Researcher: The target is a DUF7336 domain-containing protein from a viral metagenome: MAMVYLLVTGEYSDYSVKGVCSTKERAEALVKEYCELRVEEMELNGIPCPPKGYHCFCVGMRLSSGVVDYHERCDRGETPEFDVGPNRIVWTGFARDTRHAIKITNEKRIQELARRDLQGADKLEHF

The starting nanobody is: EVQLVESGGGLVQAGGSLRLSCVASGITSGLNNVAWYRQPPGNERDWVATIKGDRIHYADSVKGRFTVSRDNAKNTLYLQMNSLEPEDTATYYCWDNKRKIWGQGTLVTVSS

The two are predicted to dock like this:
Amino acid sequence: MAMVYLLVTGEYSDYSVKGVCSTKERAEALVKEYCELRVEEMELNGIPCPPKGYHCFCVGMRLSSGVVDYHERCDRGETPEFDVGPNRIVWTGFARDTRHAIKITNEKRIQELARRDLQGADKLEHF
Amino acid sequence: EVQLVESGGGLVQAGGSLRLSCVASGITSGLNNVAWYRQPPGNERDWVATIKGDRIHYADSVKGRFTVSRDNAKNTLYLQMNSLEPEDTATYYCWDNKRKIWGQGTLVTVSS
Repeated sequence: MAMVYLLVTGEYSDYSVKGVCSTKERAEALVKEYCELRVEEMELNGIPCPPKGYHCFCVGMRLSSGVVDYHERCDRGETPEFDVGPNRIVWTGFARDTRHAIKITNEKRIQELARRDLQGADKLEHF
Repeated sequence: EVQLVESGGGLVQAGGSLRLSCVASGITSGLNNVAWYRQPPGNERDWVATIKGDRIHYADSVKGRFTVSRDNAKNTLYLQMNSLEPEDTATYYCWDNKRKIWGQGTLVTVSS
């Protein structure tokens, strides 16, 4: 798989991508010329960058009640996904803050409950 | 046919430790998205911990006390439980999310 090489500064809320190189050698050369840069490797067409003002979150939620059993801000971009467990769901994706991430996860929960209802009455395991 | 078999449950005093195992049989590609759940008496199954790829997540109630690990050469999922509390009393199940199967469960009883 093709790799790209991100030129980055900062950590957490100060993290910033300053450039992208197609070769490791070019990225390393630029790091030598510009202080405070470091190189991060990334698969081409891999994890998308979050929109401005958005961050990556991971939220786990119980299907039957909507109770959040897990939430975390991801430090690095992850592939957006929706994982369906036996009596809970996990949503990973981009949101403005924790409250927004939980709202999106709850929308996905409602969609999953509706999907199970359309597949047949009482196909849900007890929760 | 894929089957999950938990073991290692038993009676333990509060503050003690226990290690659970979940052995998968009938698979060729390893355990990729697997989890521990527990069902306290008279309650729903509650999520405990998940391994998905290289990422590990824990429920808040067990974070810092329980450690999940996986040995794909043995197709085995482990749960190390330390500093056990009576509230940890439950039947513990492993879950393979890709294959949508449960193990039979192993009972853990923590006495005060």

Modeller: All structures and binding outcomes here are computed predictions, not measurements.

Researcher: What does W95R+N97Y in the binder's CDR3 do to target engagement?

Modeller: Predicted engagement is far weaker. W95 rests against target P86, and N97 hydrogen-bonds to target D83 and the V84 backbone. The mutant has no reliable pose, and either edit could be responsible.

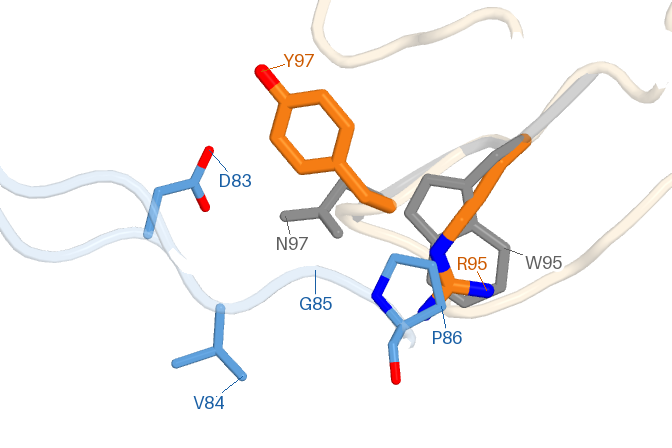
W95R+N97Y overlaid on the earlier pose, with old side chains gray, new ones orange, and target D83, V84, G85 and P86 blue. These views use one predicted model apiece and draw its polar contacts as dashes; only those that persist from model to model count as bonds in the text.

Researcher: Does R55K+H57Q in CDR2 improve, impair or maintain binding?

Modeller: It improves predicted binding and becomes the working design. K55 keeps the salt bridge to target E78 and adds one to E72. Q57 still leans on target Y70, without histidine's hydrogen bond. This mutant alone cannot separate their effects.

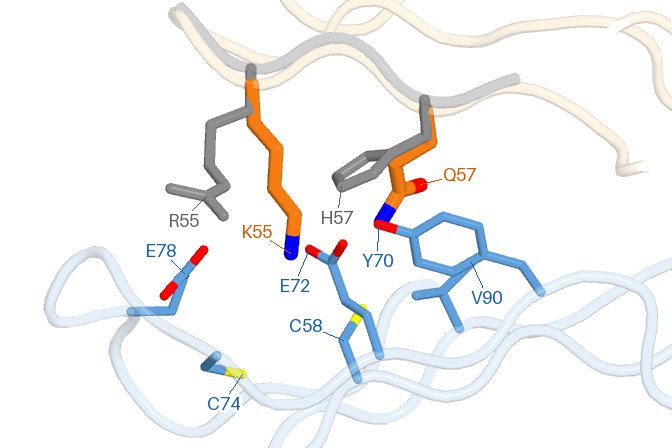
R55K+H57Q with target Y70, E72 and E78.

Researcher: How does the reversal K55R stack up against the working design?

Modeller: Roughly level in the prediction, so K55 stays. Arginine pairs with target E78 but not E72. That suggests the E72 bridge matters little and H57Q supplies the preceding gain.

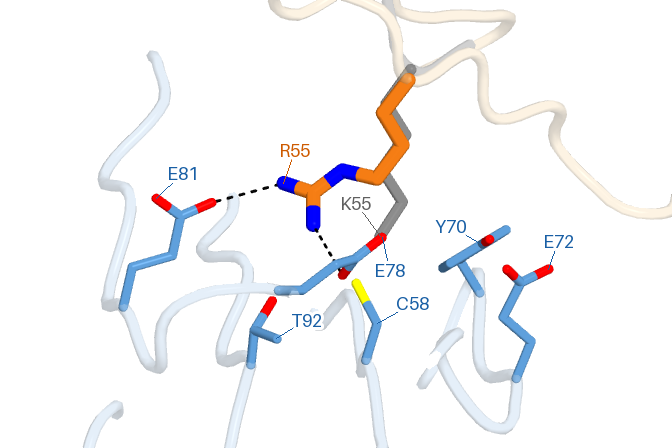
K55R with target E72 and E78.

Researcher: What does W95Y do to affinity?

Modeller: It sharply reduces predicted affinity. Tyrosine still meets target P86, but binder N97 loses its hydrogen bonds to target D83 and V84, and binder R45 its backbone hydrogen bond to target R62. Tryptophan's larger ring may hold the surrounding interface in register.

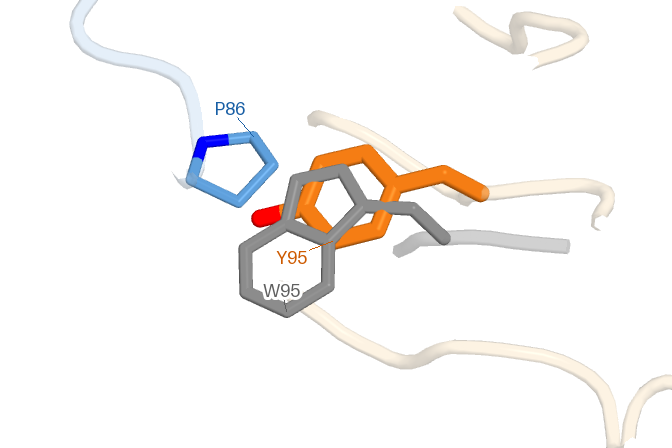
W95Y with target P86.

Researcher: With N33D in CDR1, does the binder become less sticky?

Modeller: Yes, it is predicted to be much less sticky. N33 hydrogen-bonds to target D83, while the mutant finds no convincing pose. Aspartate probably replaces a hydrogen-bond donor with a charge that D83 repels.

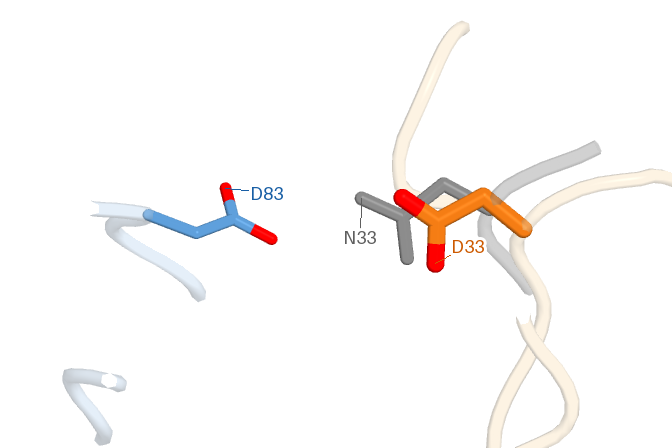
N33D with target D83.

Researcher: Predict the consequence of N33K+K52I for engagement.

Modeller: Much weaker engagement is expected. The edits replace both N33, which bonds to target D83, and CDR2's K52, which forms salt bridges with target E81 and D83. No dependable pose emerges, so relocating the positive charge seems not to work, though neither edit is isolated.

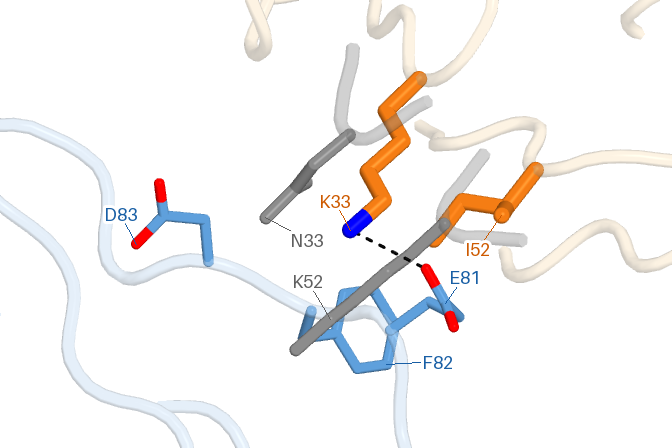
N33K+K52I with target E81, F82 and D83.

Researcher: Estimate whether K100R in CDR3 improves, impairs or maintains binding.

Modeller: It improves modelled binding and joins the working design. Lysine hydrogen-bonds to the backbone of target V84, and arginine reaches that of G85 too. Its broad guanidinium group plausibly gains enough there to offset sitting near the positive target R116.

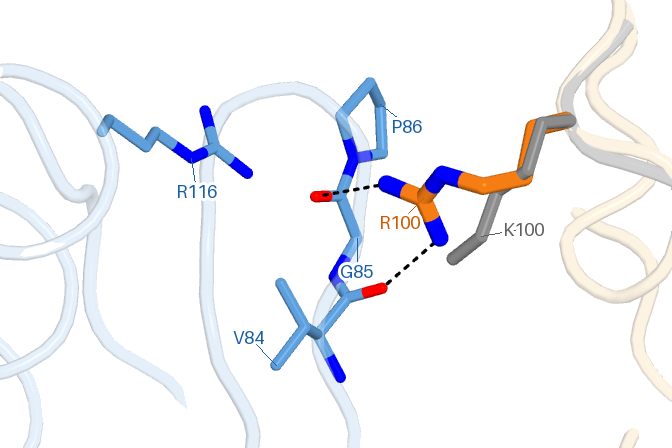
K100R with target V84, G85 and R116.

Researcher: How does Q57F+R100K compare with the working design?

Modeller: It is predicted to fall far behind. F57 touches target P80 as well as Y70, K100 has no lasting contact, and the binder shifts. Binder E44 gains a hydrogen bond to target N87, and binder D60 bonds to target D69 and H71. However, binder N33 loses target D83, and binder Y37 leaves target P86 and R88. The new contacts apparently cannot replace the old.

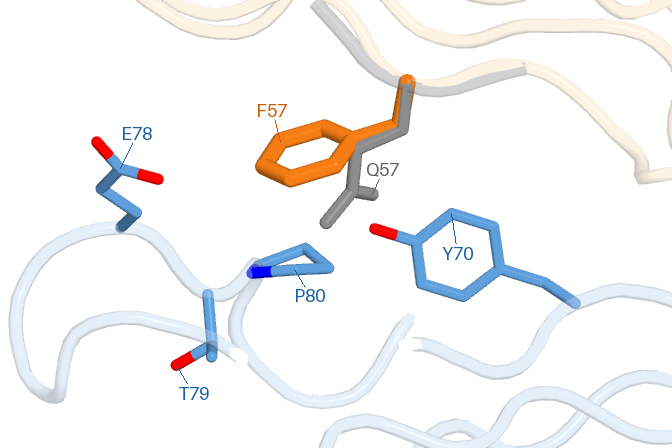
Q57F with target Y70 and P80, the old binder overlaid on the new pose.

Researcher: What happens to affinity with Y58F in CDR2?

Modeller: Predicted affinity hardly moves, so Y58 stays. Either ring only grazes target Y70, suggesting the hydroxyl contributes little. A new hydrogen bond from binder W102 to the backbone of target E125 brings no evident benefit.

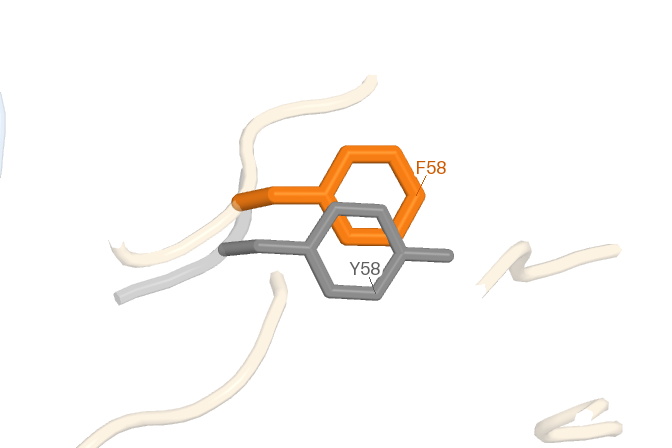
Y58F, with no target residue near enough to draw.

Researcher: Does K55R+Q57F make the binder less sticky?

Modeller: Yes, less sticky as modelled. K55 only brushes target C58, E72 and E78 in the working design, whereas R55 forms a salt bridge with E78. F57, like glutamine, lies against target Y70. Since K55R alone is about neutral, phenylalanine is the likelier cause, though the contacts don't show why.

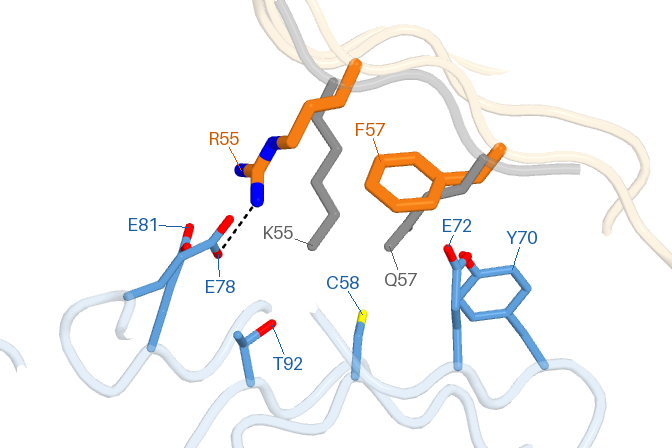
K55R+Q57F with target Y70, E72 and E78.

Researcher: What follows for engagement from W95F+R100L?

Modeller: Computed engagement is far weaker. Phenylalanine offers target P86 a smaller ring, and leucine cannot make arginine's hydrogen bonds to the target backbone at V84 and G85. Either could explain why the mutant has no trustworthy pose.

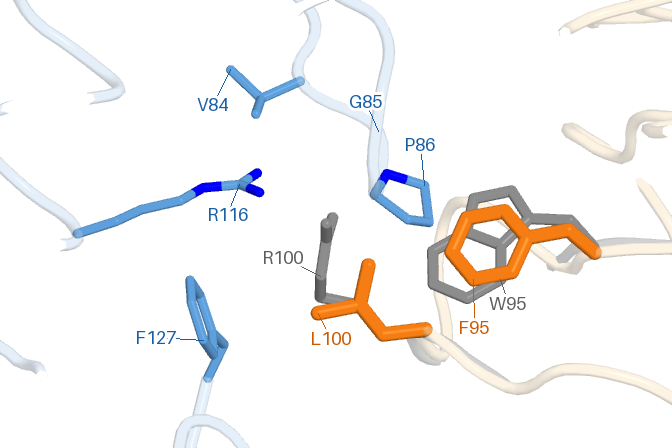
W95F+R100L with target V84, G85 and P86.

Researcher: Does Q57L+N97L help, harm or preserve binding?

Modeller: It badly impairs predicted binding. Leucines replace the amide against target Y70 and the amide bonding to target D83 and V84, leaving the binder's placement uncertain. Losing N97's hydrogen bonds is a plausible cause, but Q57L may contribute.

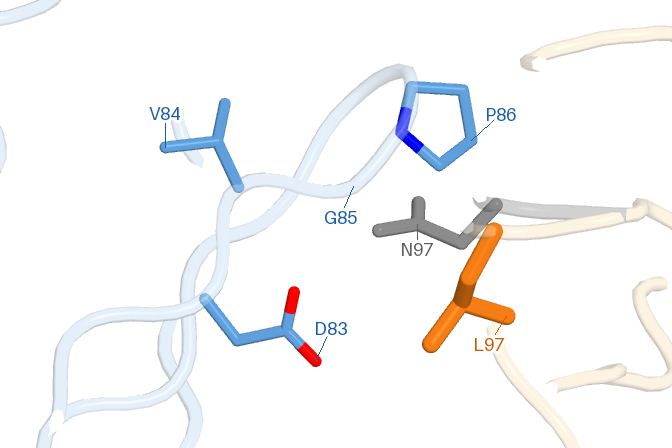
N97L overlaid on the earlier pose, with target D83 and V84.

Researcher: Where does N97L+R100F stand against the working design?

Modeller: Far behind in predicted binding, with no settled pose. N97 and R100 together bond to target D83 and the V84 and G85 backbone. Hydrophobic replacements would presumably leave those polar groups without partners.

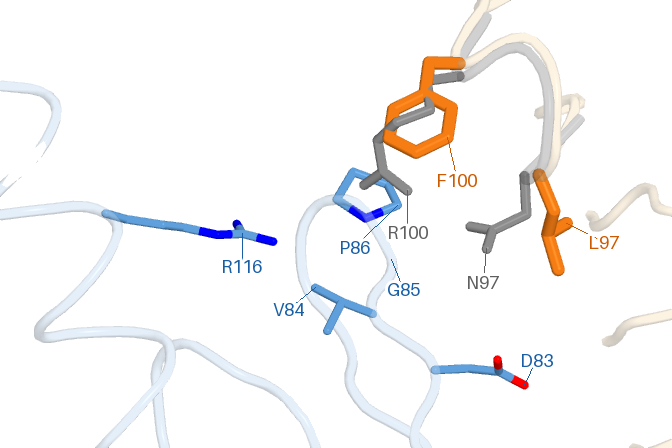
N97L+R100F with target D83, V84 and G85.

Researcher: How does A59P in CDR2 affect affinity?

Modeller: It raises predicted affinity and enters the working design. Alanine and proline both only skim target D69, so the contacts don't explain the gain. Proline might stiffen the binder's backbone in a useful shape.

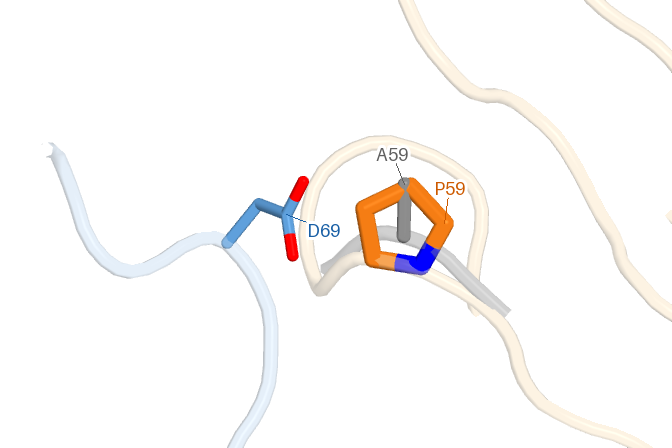
A59P with target D69, the old binder overlaid on the new pose.

Researcher: Is the binder less sticky with N33R?

Modeller: Yes, far less, by prediction. Arginine trades the hydrogen bond to target D83 for salt bridges with E81 and D83, but binder K52 loses its own bridge to D83. The long, positive side chains may compete for the same acidic patch.

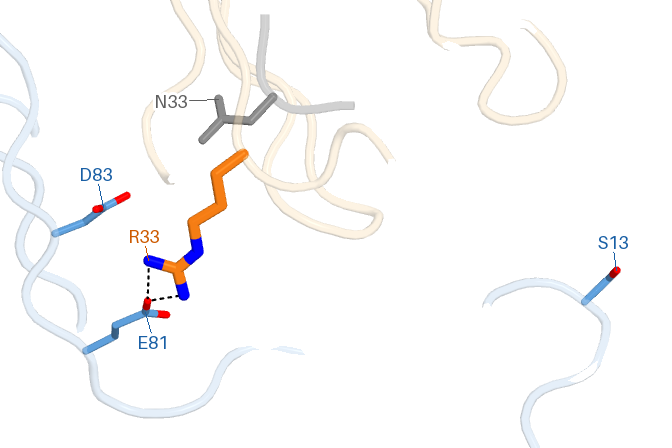
N33R with target S13, E81 and D83.

Researcher: Predict what N32H in CDR1 means for engagement.

Modeller: Essentially no change is expected, so N32 stays. Asparagine has no consistent target contact, while histidine settles against target Y12. That added contact appears to be worth little.

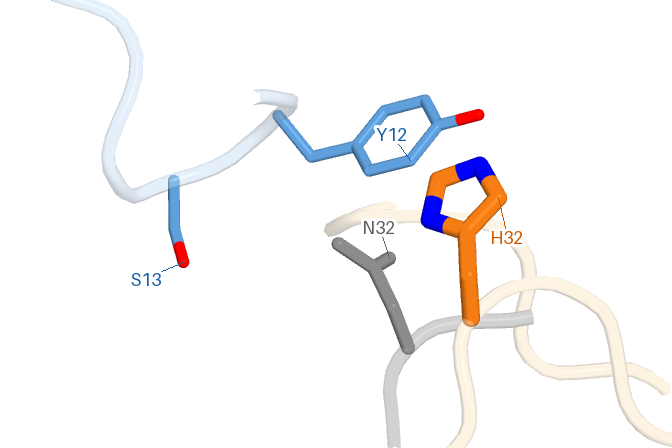
N32H with target Y12 and S13.

Researcher: Does Q57H+R100K improve, impair or maintain binding?

Modeller: It impairs predicted binding. H57 regains its hydrogen bond to target Y70, while K100 keeps the backbone bond to target V84 but loses G85. Their shares are unresolved, but the result fits the earlier gains with Q57 and R100.

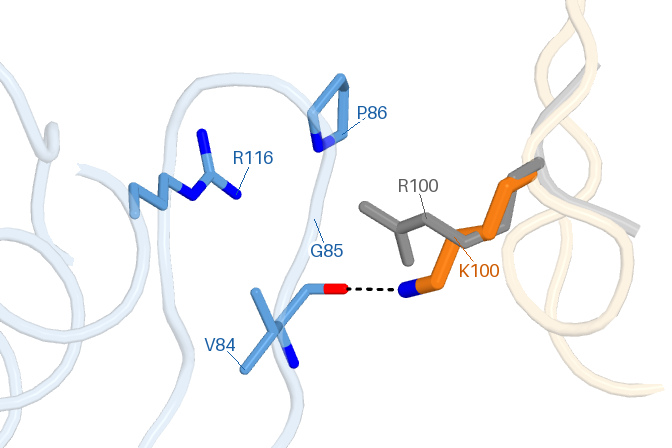
R100K with target V84, G85 and R116.

Researcher: Which design comes out best overall?

Modeller: The one carrying R55K+H57Q+A59P+K100R, which has a confidently modelled interface and is predicted to bind far better than the start: EVQLVESGGGLVQAGGSLRLSCVASGITSGLNNVAWYRQPPGNERDWVATIKGDKIQYPDSVKGRFTVSRDNAKNTLYLQMNSLEPEDTATYYCWDNKRRIWGQGTLVTVSS

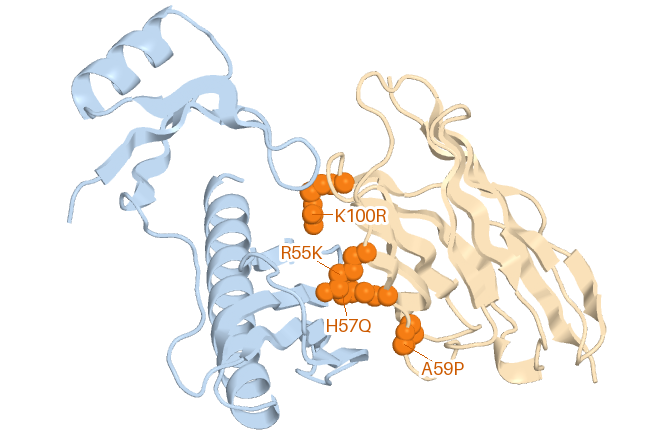
The final complex, with the target pale blue, the binder pale orange and side chains that differ from the start as orange spheres.

Researcher: What does this target want from a binder?

Modeller: The predictions favor hydrogen-bond donors and a well-placed positive charge along target E81 to G85. On the binder, that means asparagines at 33 and 97 for D83, lysine at 52 for E81 and D83, and arginine at 100 for the V84 and G85 backbone. Against target P86, they favor tryptophan at 95.

In CDR2, they favor glutamine at 57 against target Y70 and proline at 59, with either lysine or arginine at 55 for target E78. The binder's framework also makes contacts, though no edit tests them: Y37, W47 and W102 between them cover target D69, Y70, P86 and R88, while binder E44 and D46 pair with target R62.

The predictions argue against a charged residue at binder position 33, a smaller ring at 95, and combinations placing hydrophobic side chains at 57, 97 or 100. They also caution against adding a contact at the cost of an existing one around target D83.